A tryptophan on a helix is the most distinctive residue of this site on a DUF1828 domain-containing protein from Limosilactobacillus sp. Nearby lie a tyrosine, an acidic loop and strands carrying both polar and nonpolar side chains. Every structure and binding verdict here is computed, not measured.

Target: MDAFTVDKELDQLNKRWAKWGSEQTEFKRVDGHTIQVLTPFTDAFDDGILFEIVSDDHGTYSVTDKGYTIWNLETNGINVSRQESNRYQLLNSIVRAHQCSITDTKEIKRDDLKLADLPQAITDFIQVLINVSGIAFLNSGDPQSDPR

Starting design: MMGELERKILEEMEGEEDRFHRAYIGQVLRYAMRLRARGFSEEEIRRRVKEEIRFLEKFIDEEVVERLMRLV

Here is the predicted structure of the unmutated complex.
Amino acid sequence: MDAFTVDKELDQLNKRWAKWGSEQTEFKRVDGHTIQVLTPFTDAFDDGILFEIVSDDHGTYSVTDKGYTIWNLETNGINVSRQESNRYQLLNSIVRAHQCSITDTKEIKRDDLKLADLPQAITDFIQVLINVSGIAFLNSGDPQSDPR
Amino acid sequence: MMGELERKILEEMEGEEDRFHRAYIGQVLRYAMRLRARGFSEEEIRRRVKEEIRFLEKFIDEEVVERLMRLV
């Protein structure tokens, strides 16, 4: 009996996972400062998660959804912009927990990243976008959105 | 069930070889399907789908935007 059969299966799983991850994730340059990212993850609407990495001229980067996530919530009837609402507070809690911010144009972004930070920042940003989209399904406790 | 608009969008998605464009067309398709499932009229679905396509102009080629707009 080959005592290493289980170890070979673990090695195969590790290699299959890494290969799958690299094949399912794609980076596409769209201009001199912008890369689009396609990921294998989906949000609460079952939409594929995509976003952008933007370089500035000072050697730092940002990750941004260009306003899609909040726009998609609101166009689907989930208001997250009323400052007194539980959904607004939850949105900001999620975003701040991952060192992201929301701009005046409702863009979710994280700035001031170094190139070496990007793999972890991409991973964190995917989590932010999934969690924010998930607000669509956590609204039963919001008095303003209580369906009758 | 899918309406005629959704079937046309699905055909466009299935014919698209660029993975980024396919993903974005998929977003449009699922949005249209959600609106129909919620009981929106055909006119309202088409209006809102146009708004979705306009928003995606910042992410996809103008040629793809024009192809999608012709379906709506």

The 72-residue binder meets the target mainly with two helices. Helix 2 runs from the target's strands around Gln36 and Leu50, past Asp47, to Thr75 and Asn76. Helix 3 faces the target's Lys66, Gly67, Tyr68 and Trp71. Each variant is compared with the parent sequence, the best design up to that point.

## Variant 1

Does F20W+A23D+F59Y make this a better binder?

Prediction: No, a far worse one. In helix 2, Trp20 loses the phenylalanine's packing on the target's Glu26, Phe27, Lys28 and Val37, while Asp23 puts a charge against the target's nonpolar Leu50. In helix 3, Tyr59 trades a hydrogen bond to the target's Gln36 for bonds to the Lys66 and Tyr68 backbone. Any of these could contribute.

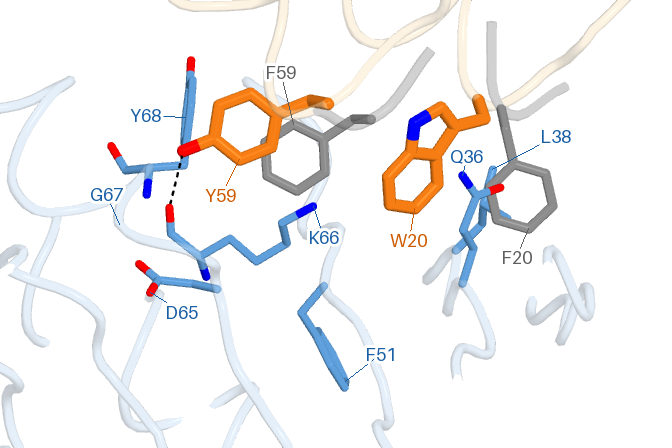
F20W and F59Y near the target's Gln36, Leu38, Lys66 and Tyr68, with old side chains gray, new ones orange and target residues blue. In every panel, a dashed line is a polar contact in that particular model; the text counts only contacts that most of the models share.

## Variant 2

Is F20W+F59Y a predicted upgrade or downgrade?

Prediction: A downgrade. Trp20 again covers less of the target's strands, perhaps being too bulky to settle there, and Tyr59 makes the same trade. The loss is milder with the binder's Ala23 intact, suggesting that aspartate suits Leu50 poorly.

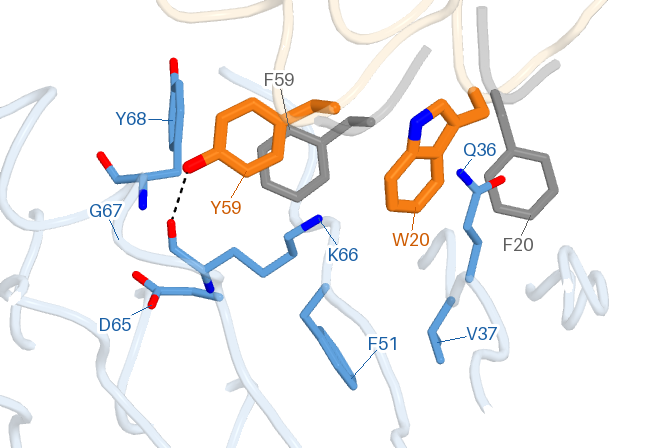
F20W and F59Y with the target's Gln36, Phe51, Lys66 and Tyr68.

## Variant 3

Is F20M+R34W likely to gain or lose affinity?

Prediction: Likely to lose a great deal. The binder gives up the Phe20 ring and, farther along helix 2, an arginine that pairs with the target's Asp47 and hydrogen-bonds to Phe45 and Asn76. The variant cannot be placed reliably, so its new contacts are unknown.

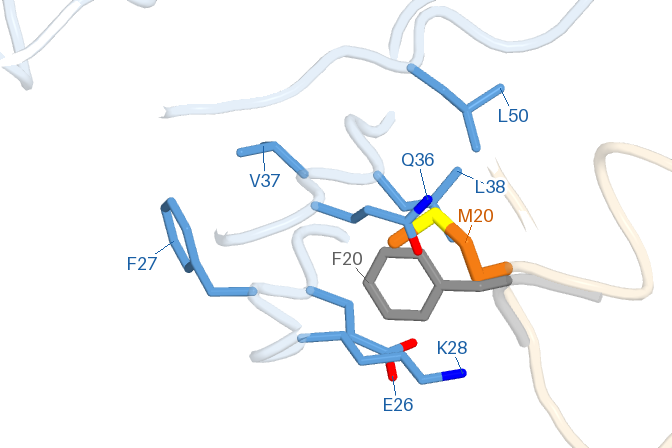
F20M with the target's Glu26, Lys28, Gln36 and Leu50.

## Variant 4

Does R30Q+R34E improve predicted binding?

Prediction: No, it makes it far worse. Both binder arginines, a helical turn apart, form salt bridges with the target's Asp47 in the parent sequence. No trustworthy complex emerges, but replacing two positive charges with a neutral and a negative one plausibly repels the acidic loop.

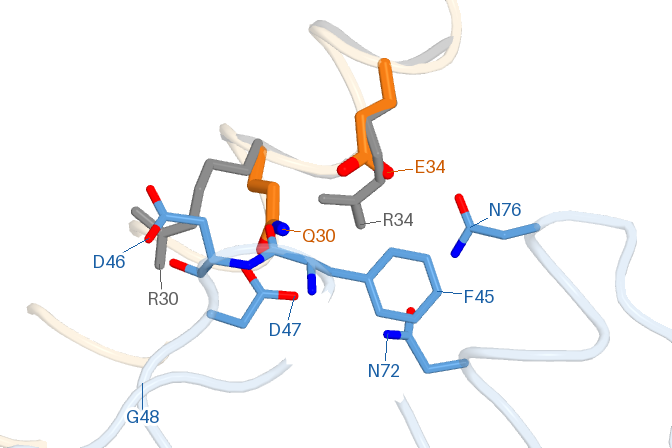
R30Q and R34E, laid onto the earlier design's pose, near the target's Phe45, Asp46, Asp47 and Asn76.

## Variant 5

For binding, is R30P+E52D an upgrade or a downgrade?

Prediction: A large downgrade. Pro30 only grazes the target's Asp47, losing the salt bridge and the hydrogen bond to Asp46. Proline also lacks the backbone NH that a helix needs. In helix 3, the shorter Asp52 scarcely reaches the target's Trp71, against which glutamate rests.

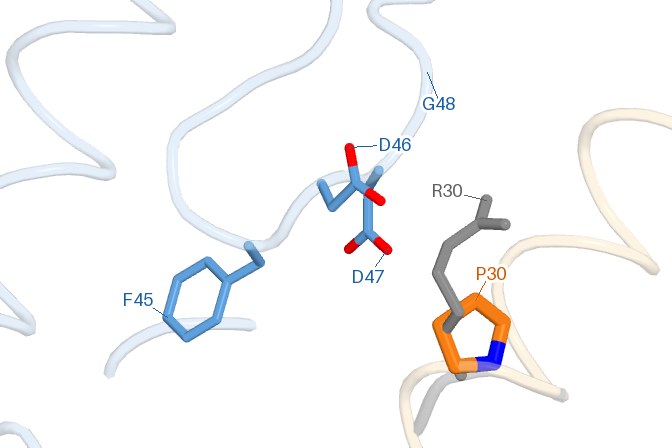
R30P beside the target's Asp46 and Asp47.

## Variant 6

Should we expect F55L to gain or lose affinity?

Prediction: To lose much of it. The binder's Phe55, in helix 3, lies against the target's Gly67, Tyr68 and Trp71. Leucine keeps the two aromatic partners but misses Gly67, and some helix 2 contacts disappear too. A flat ring probably fills this surface better than a branched chain.

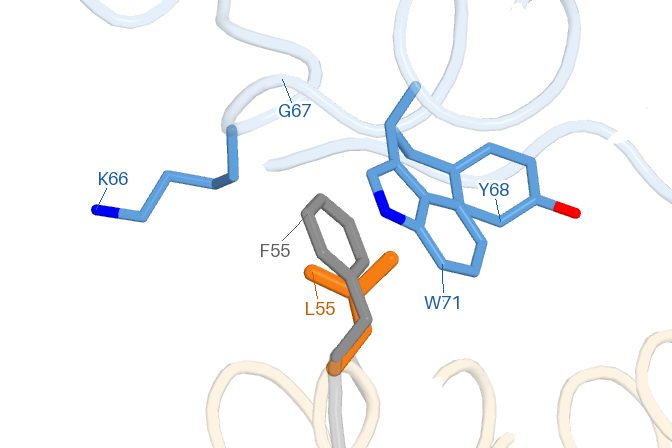
F55L with the target's Gly67, Tyr68 and Trp71.

## Variant 7

Does R30N+E52D make a better binder?

Prediction: No, it's about the same. Asn30 gives up the salt bridge but hydrogen-bonds to the target's Asp47 and the Asp46 backbone, and Asp52 contacts Trp71. Since variant 5 shares E52D, proline is the likely cause of that loss.

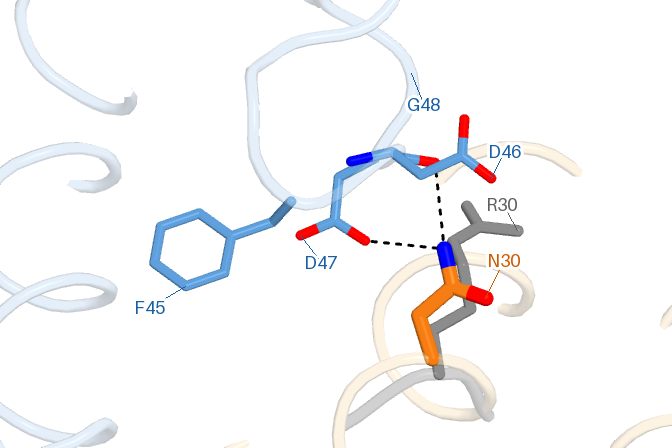
R30N beside the target's Asp46 and Asp47.

## Variant 8

Is F20T an upgrade or a downgrade?

Prediction: Neither; a sideways move. Threonine sheds most of the ring's packing but hydrogen-bonds to the target's Lys28 and Gln36. Polar contacts apparently compensate for lost surface on these partly polar strands.

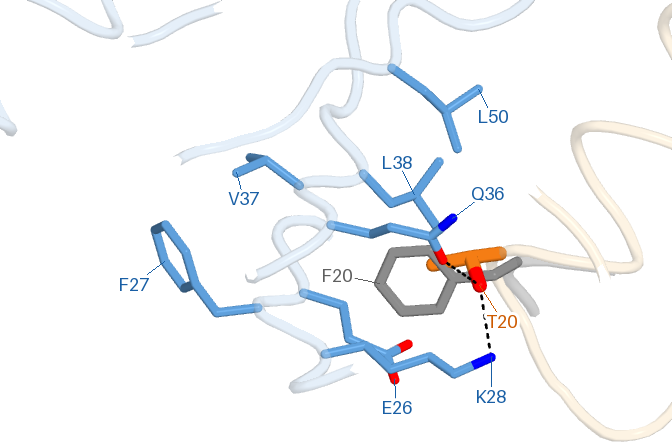
F20T with the target's Lys28, Gln36 and Leu50.

## Variant 9

Is R48E+F55Y likely to gain or lose affinity?

Prediction: Likely to lose affinity. In helix 3, Arg48 only brushes the target's Thr75, and glutamate finds no lasting partner. Tyr55 adds hydrogen bonds to the target's backbone from Lys66 to Tyr68, but stops packing on Gly67. The hydroxyl may shift the ring, though the charge reversal could also matter.

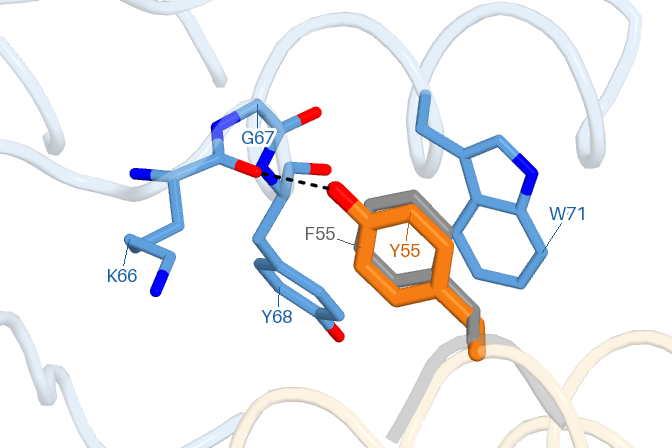
F55Y with the target's Lys66, Gly67, Tyr68 and Trp71.

## Variant 10

Does Y24L+R34Q+F55L improve the binder?

Prediction: No, it is far worse. The changes remove a ring resting on the target's Leu50, an arginine at its acidic loop and the ring beside Trp71. The modelled placement is too uncertain to read. F55L is costly alone, so we learn little about the other two.

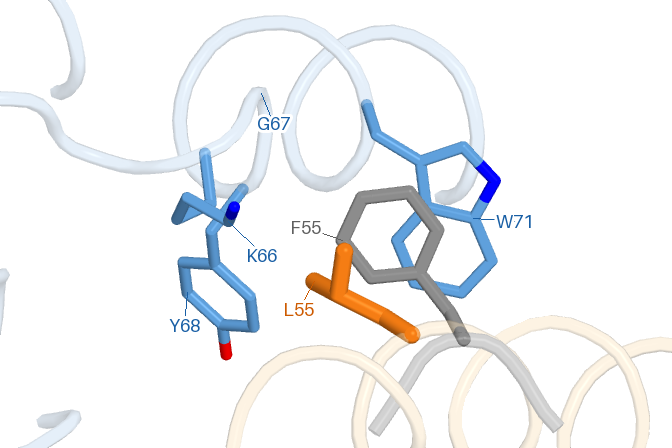
F55L near the target's Gly67, Tyr68 and Trp71.

## Variant 11

For binding, is R34Y+F55Y an upgrade or a downgrade?

Prediction: A steep downgrade. Tyr34 keeps contact with the target's Asn76 but loses Phe45 and Asp47. The binder's Arg30 moves from Asp46 toward Phe45, Asn72 and Asn76, while Tyr55 again swaps Gly67 packing for backbone hydrogen bonds. Both helices are disturbed, so neither change can be singled out.

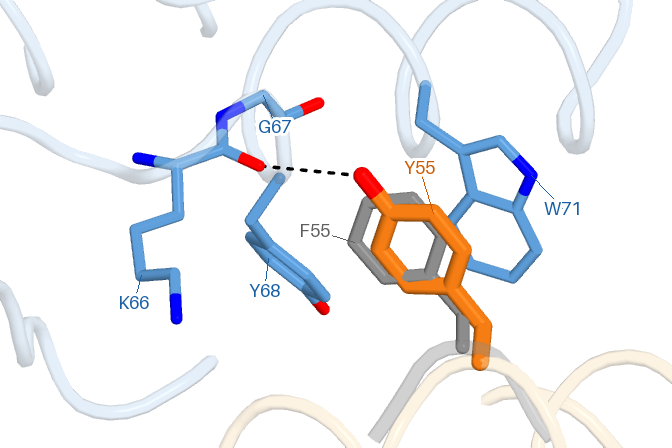
F55Y among the target's Lys66, Gly67, Tyr68 and Trp71.

## Variant 12

Would F55Y+F59Y be expected to gain or lose affinity?

Prediction: To lose it. Tyr59 keeps the phenylalanine's contacts with the target's Gln36, Glu52 and Lys66. Tyr55 bonds to the Lys66 and Tyr68 backbone but leaves Gly67 and Trp71. That lost packing is a plausible cause.

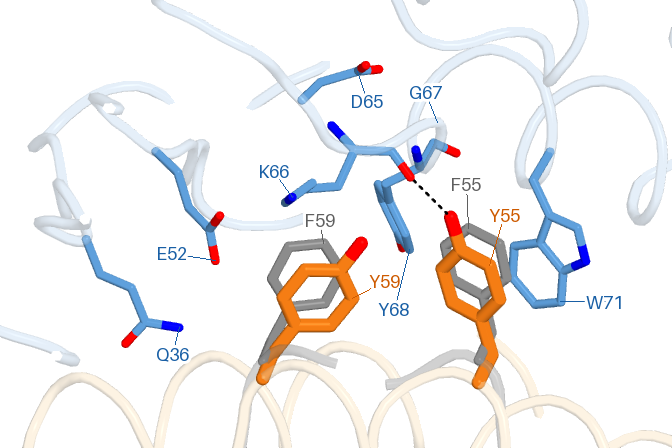
F55Y and F59Y with the target's Gln36, Lys66, Tyr68 and Trp71.

## Variant 13

Does Y24N+F55H make a better binder?

Prediction: No, a much worse one. Asn24 hardly reaches the target's Leu50, which the tyrosine covers, and His55 keeps Trp71 but loses Gly67 and Tyr68. Smaller, more polar side chains probably leave both patches poorly filled.

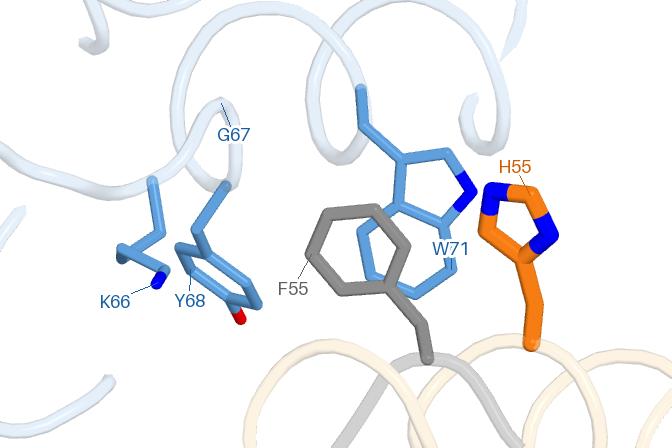
F55H with the target's Gly67, Tyr68 and Trp71.

## Variant 14

Is F20H an upgrade or a downgrade?

Prediction: An upgrade. Histidine keeps nearly all the phenylalanine's packing, including the target's Val37, Leu38 and Leu50, and adds hydrogen bonds to Glu26 and Gln36. It seems to combine phenylalanine's shape with threonine's polarity, outweighing hydrogen bonds lost farther along helix 2. F20H joins the parent sequence.

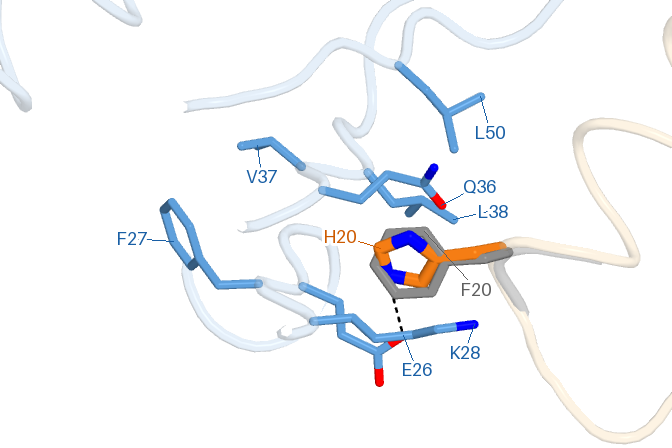
F20H with the target's Glu26, Gln36, Leu38 and Leu50.

## Variant 15

Is R38H+E52M likely to gain or lose affinity?

Prediction: Likely to gain affinity. The binder's Arg38, in helix 2, now only skims the target's Thr75 and Asn76, and histidine makes no stable contact. Met52 settles against the target's Tyr68 and Trp71, which the parent's glutamate just grazes. Methionine suits aromatic faces and is the likelier contributor, though it is not tested alone. Both changes carry forward.

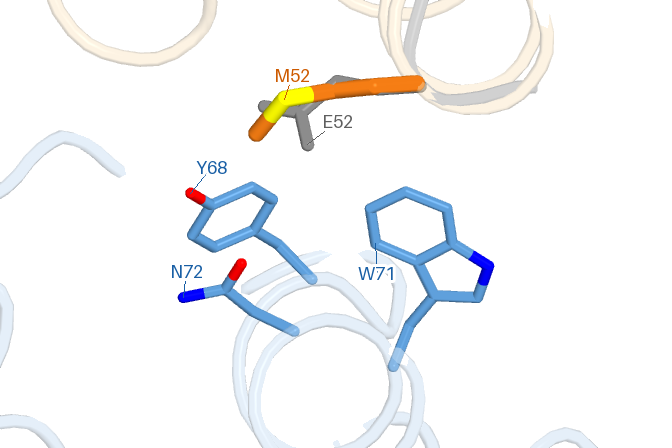
E52M beside the target's Tyr68 and Trp71.

## Variant 16

Does F55L improve binding in this parent sequence?

Prediction: No, it makes it far worse. Leucine again misses the target's Gly67, and the binder's Leu56 loses Tyr68. Having Met52 nearby does not appear to replace the ring.

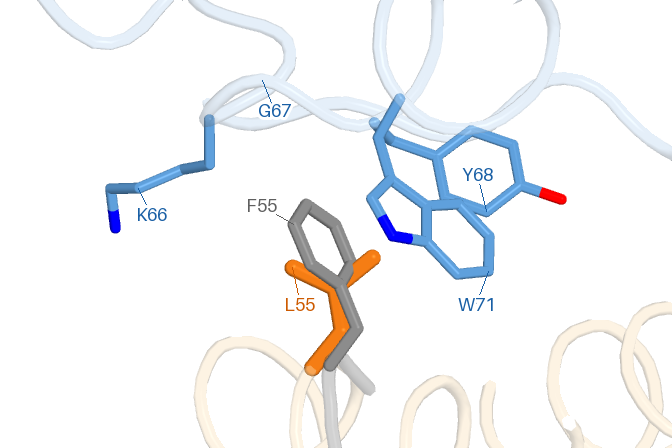
F55L with the target's Gly67, Tyr68 and Trp71.

## Variant 17

Is H20F+Q27R an upgrade or a downgrade?

Prediction: A downgrade. Restoring Phe20 removes the hydrogen bonds to the target's Glu26 and Gln36. Midway along helix 2, Arg27 loses glutamine's bonds to the target's Gly48 and Tyr68 and forms no salt bridge with Asp47. The result fits variant 14, although arginine may share the cost.

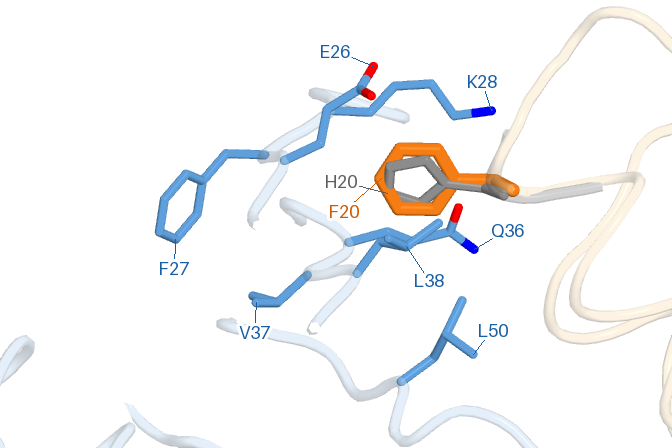
H20F with the target's Glu26, Lys28, Gln36 and Leu50.

## Variant 18

Is R19K+Q27A+H38R likely to gain or lose affinity?

Prediction: Likely to gain affinity. At the start of helix 2, Lys19 stays on the target's Leu38 but drops arginine's bonds to Glu23 and Glu26. Ala27 retains only the contact with the target's Asp47, and the restored Arg38 just brushes Asn76. These mostly lost contacts do not explain the gain, although alanine does favor helices. All three changes carry forward.

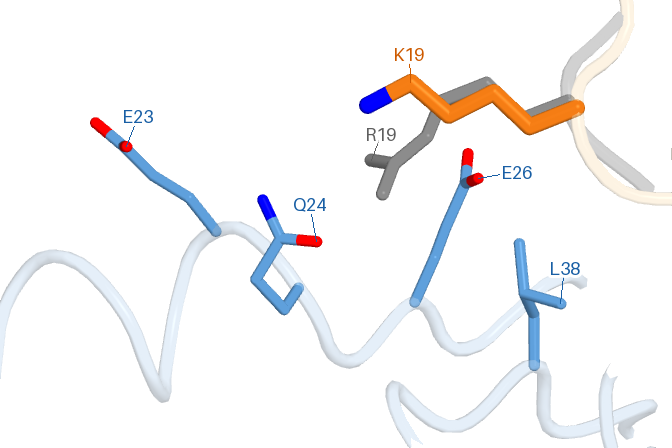
R19K near the target's Glu23, Glu26 and Leu38.

## Variant 19

Does D18K make this a better binder?

Prediction: No, a far worse one. The binder's Asp18, in the loop before helix 2, forms a salt bridge with the target's Lys28. Lysine puts two positive charges close together, probably turning attraction into repulsion.

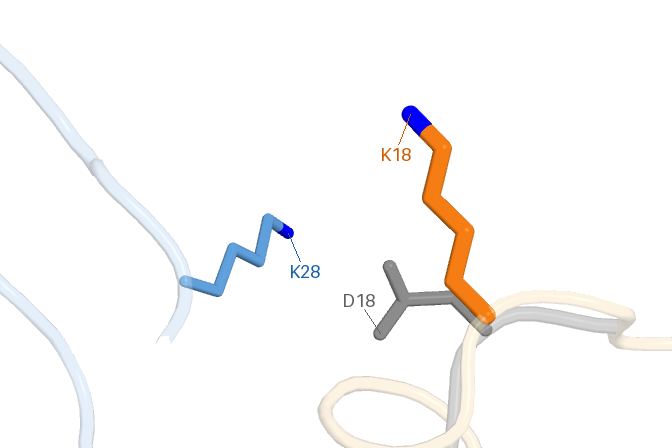
D18K beside the target's Lys28.

## What this target wants

The best design is variant 18, which differs from the start by R19K+F20H+Q27A+E52M. It is predicted to bind far better, with a confidently modelled interface.

Final design: MMGELERKILEEMEGEEDKHHRAYIGAVLRYAMRLRARGFSEEEIRRRVKEMIRFLEKFIDEEVVERLMRLV

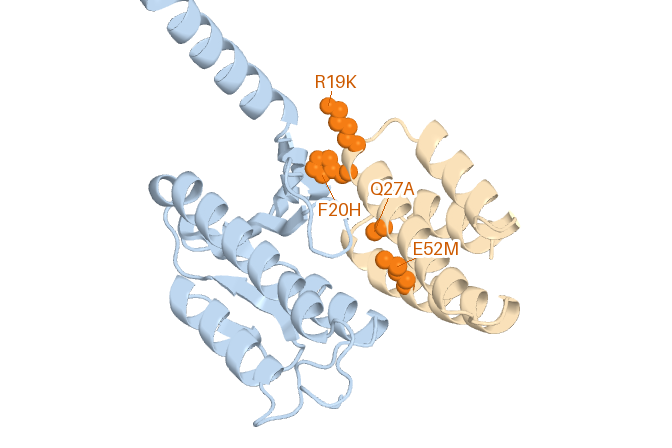
The final complex, with the target pale blue, the binder pale orange and side chains that differ from the start as orange spheres.

On the target's strands, the predictions favor an acidic residue at binder position 18, facing Lys28, and histidine at 20, where a compact ring can both pack and hydrogen-bond. Binder Ala23 and Tyr24 are best kept near the target's Leu50, though neither is changed alone.

At the acidic loop, they favor a hydrogen-bond donor at binder position 30, either arginine or asparagine. Arg34 is worth keeping too: every variant replacing it fares far worse, albeit always with other changes. Lysine at 19 and alanine at 27 are accommodated despite making fewer polar contacts.

Around the target's Gly67, Tyr68 and Trp71, the predictions favor phenylalanine at binder position 55, probably helped by methionine at 52. Phe59 also stays, since no variant carrying tyrosine there improves. They argue against leucine at 55, proline at 30 and a positive charge at 18, and, less directly, against tryptophan at 20, aspartate at 23 and polar rings at 55.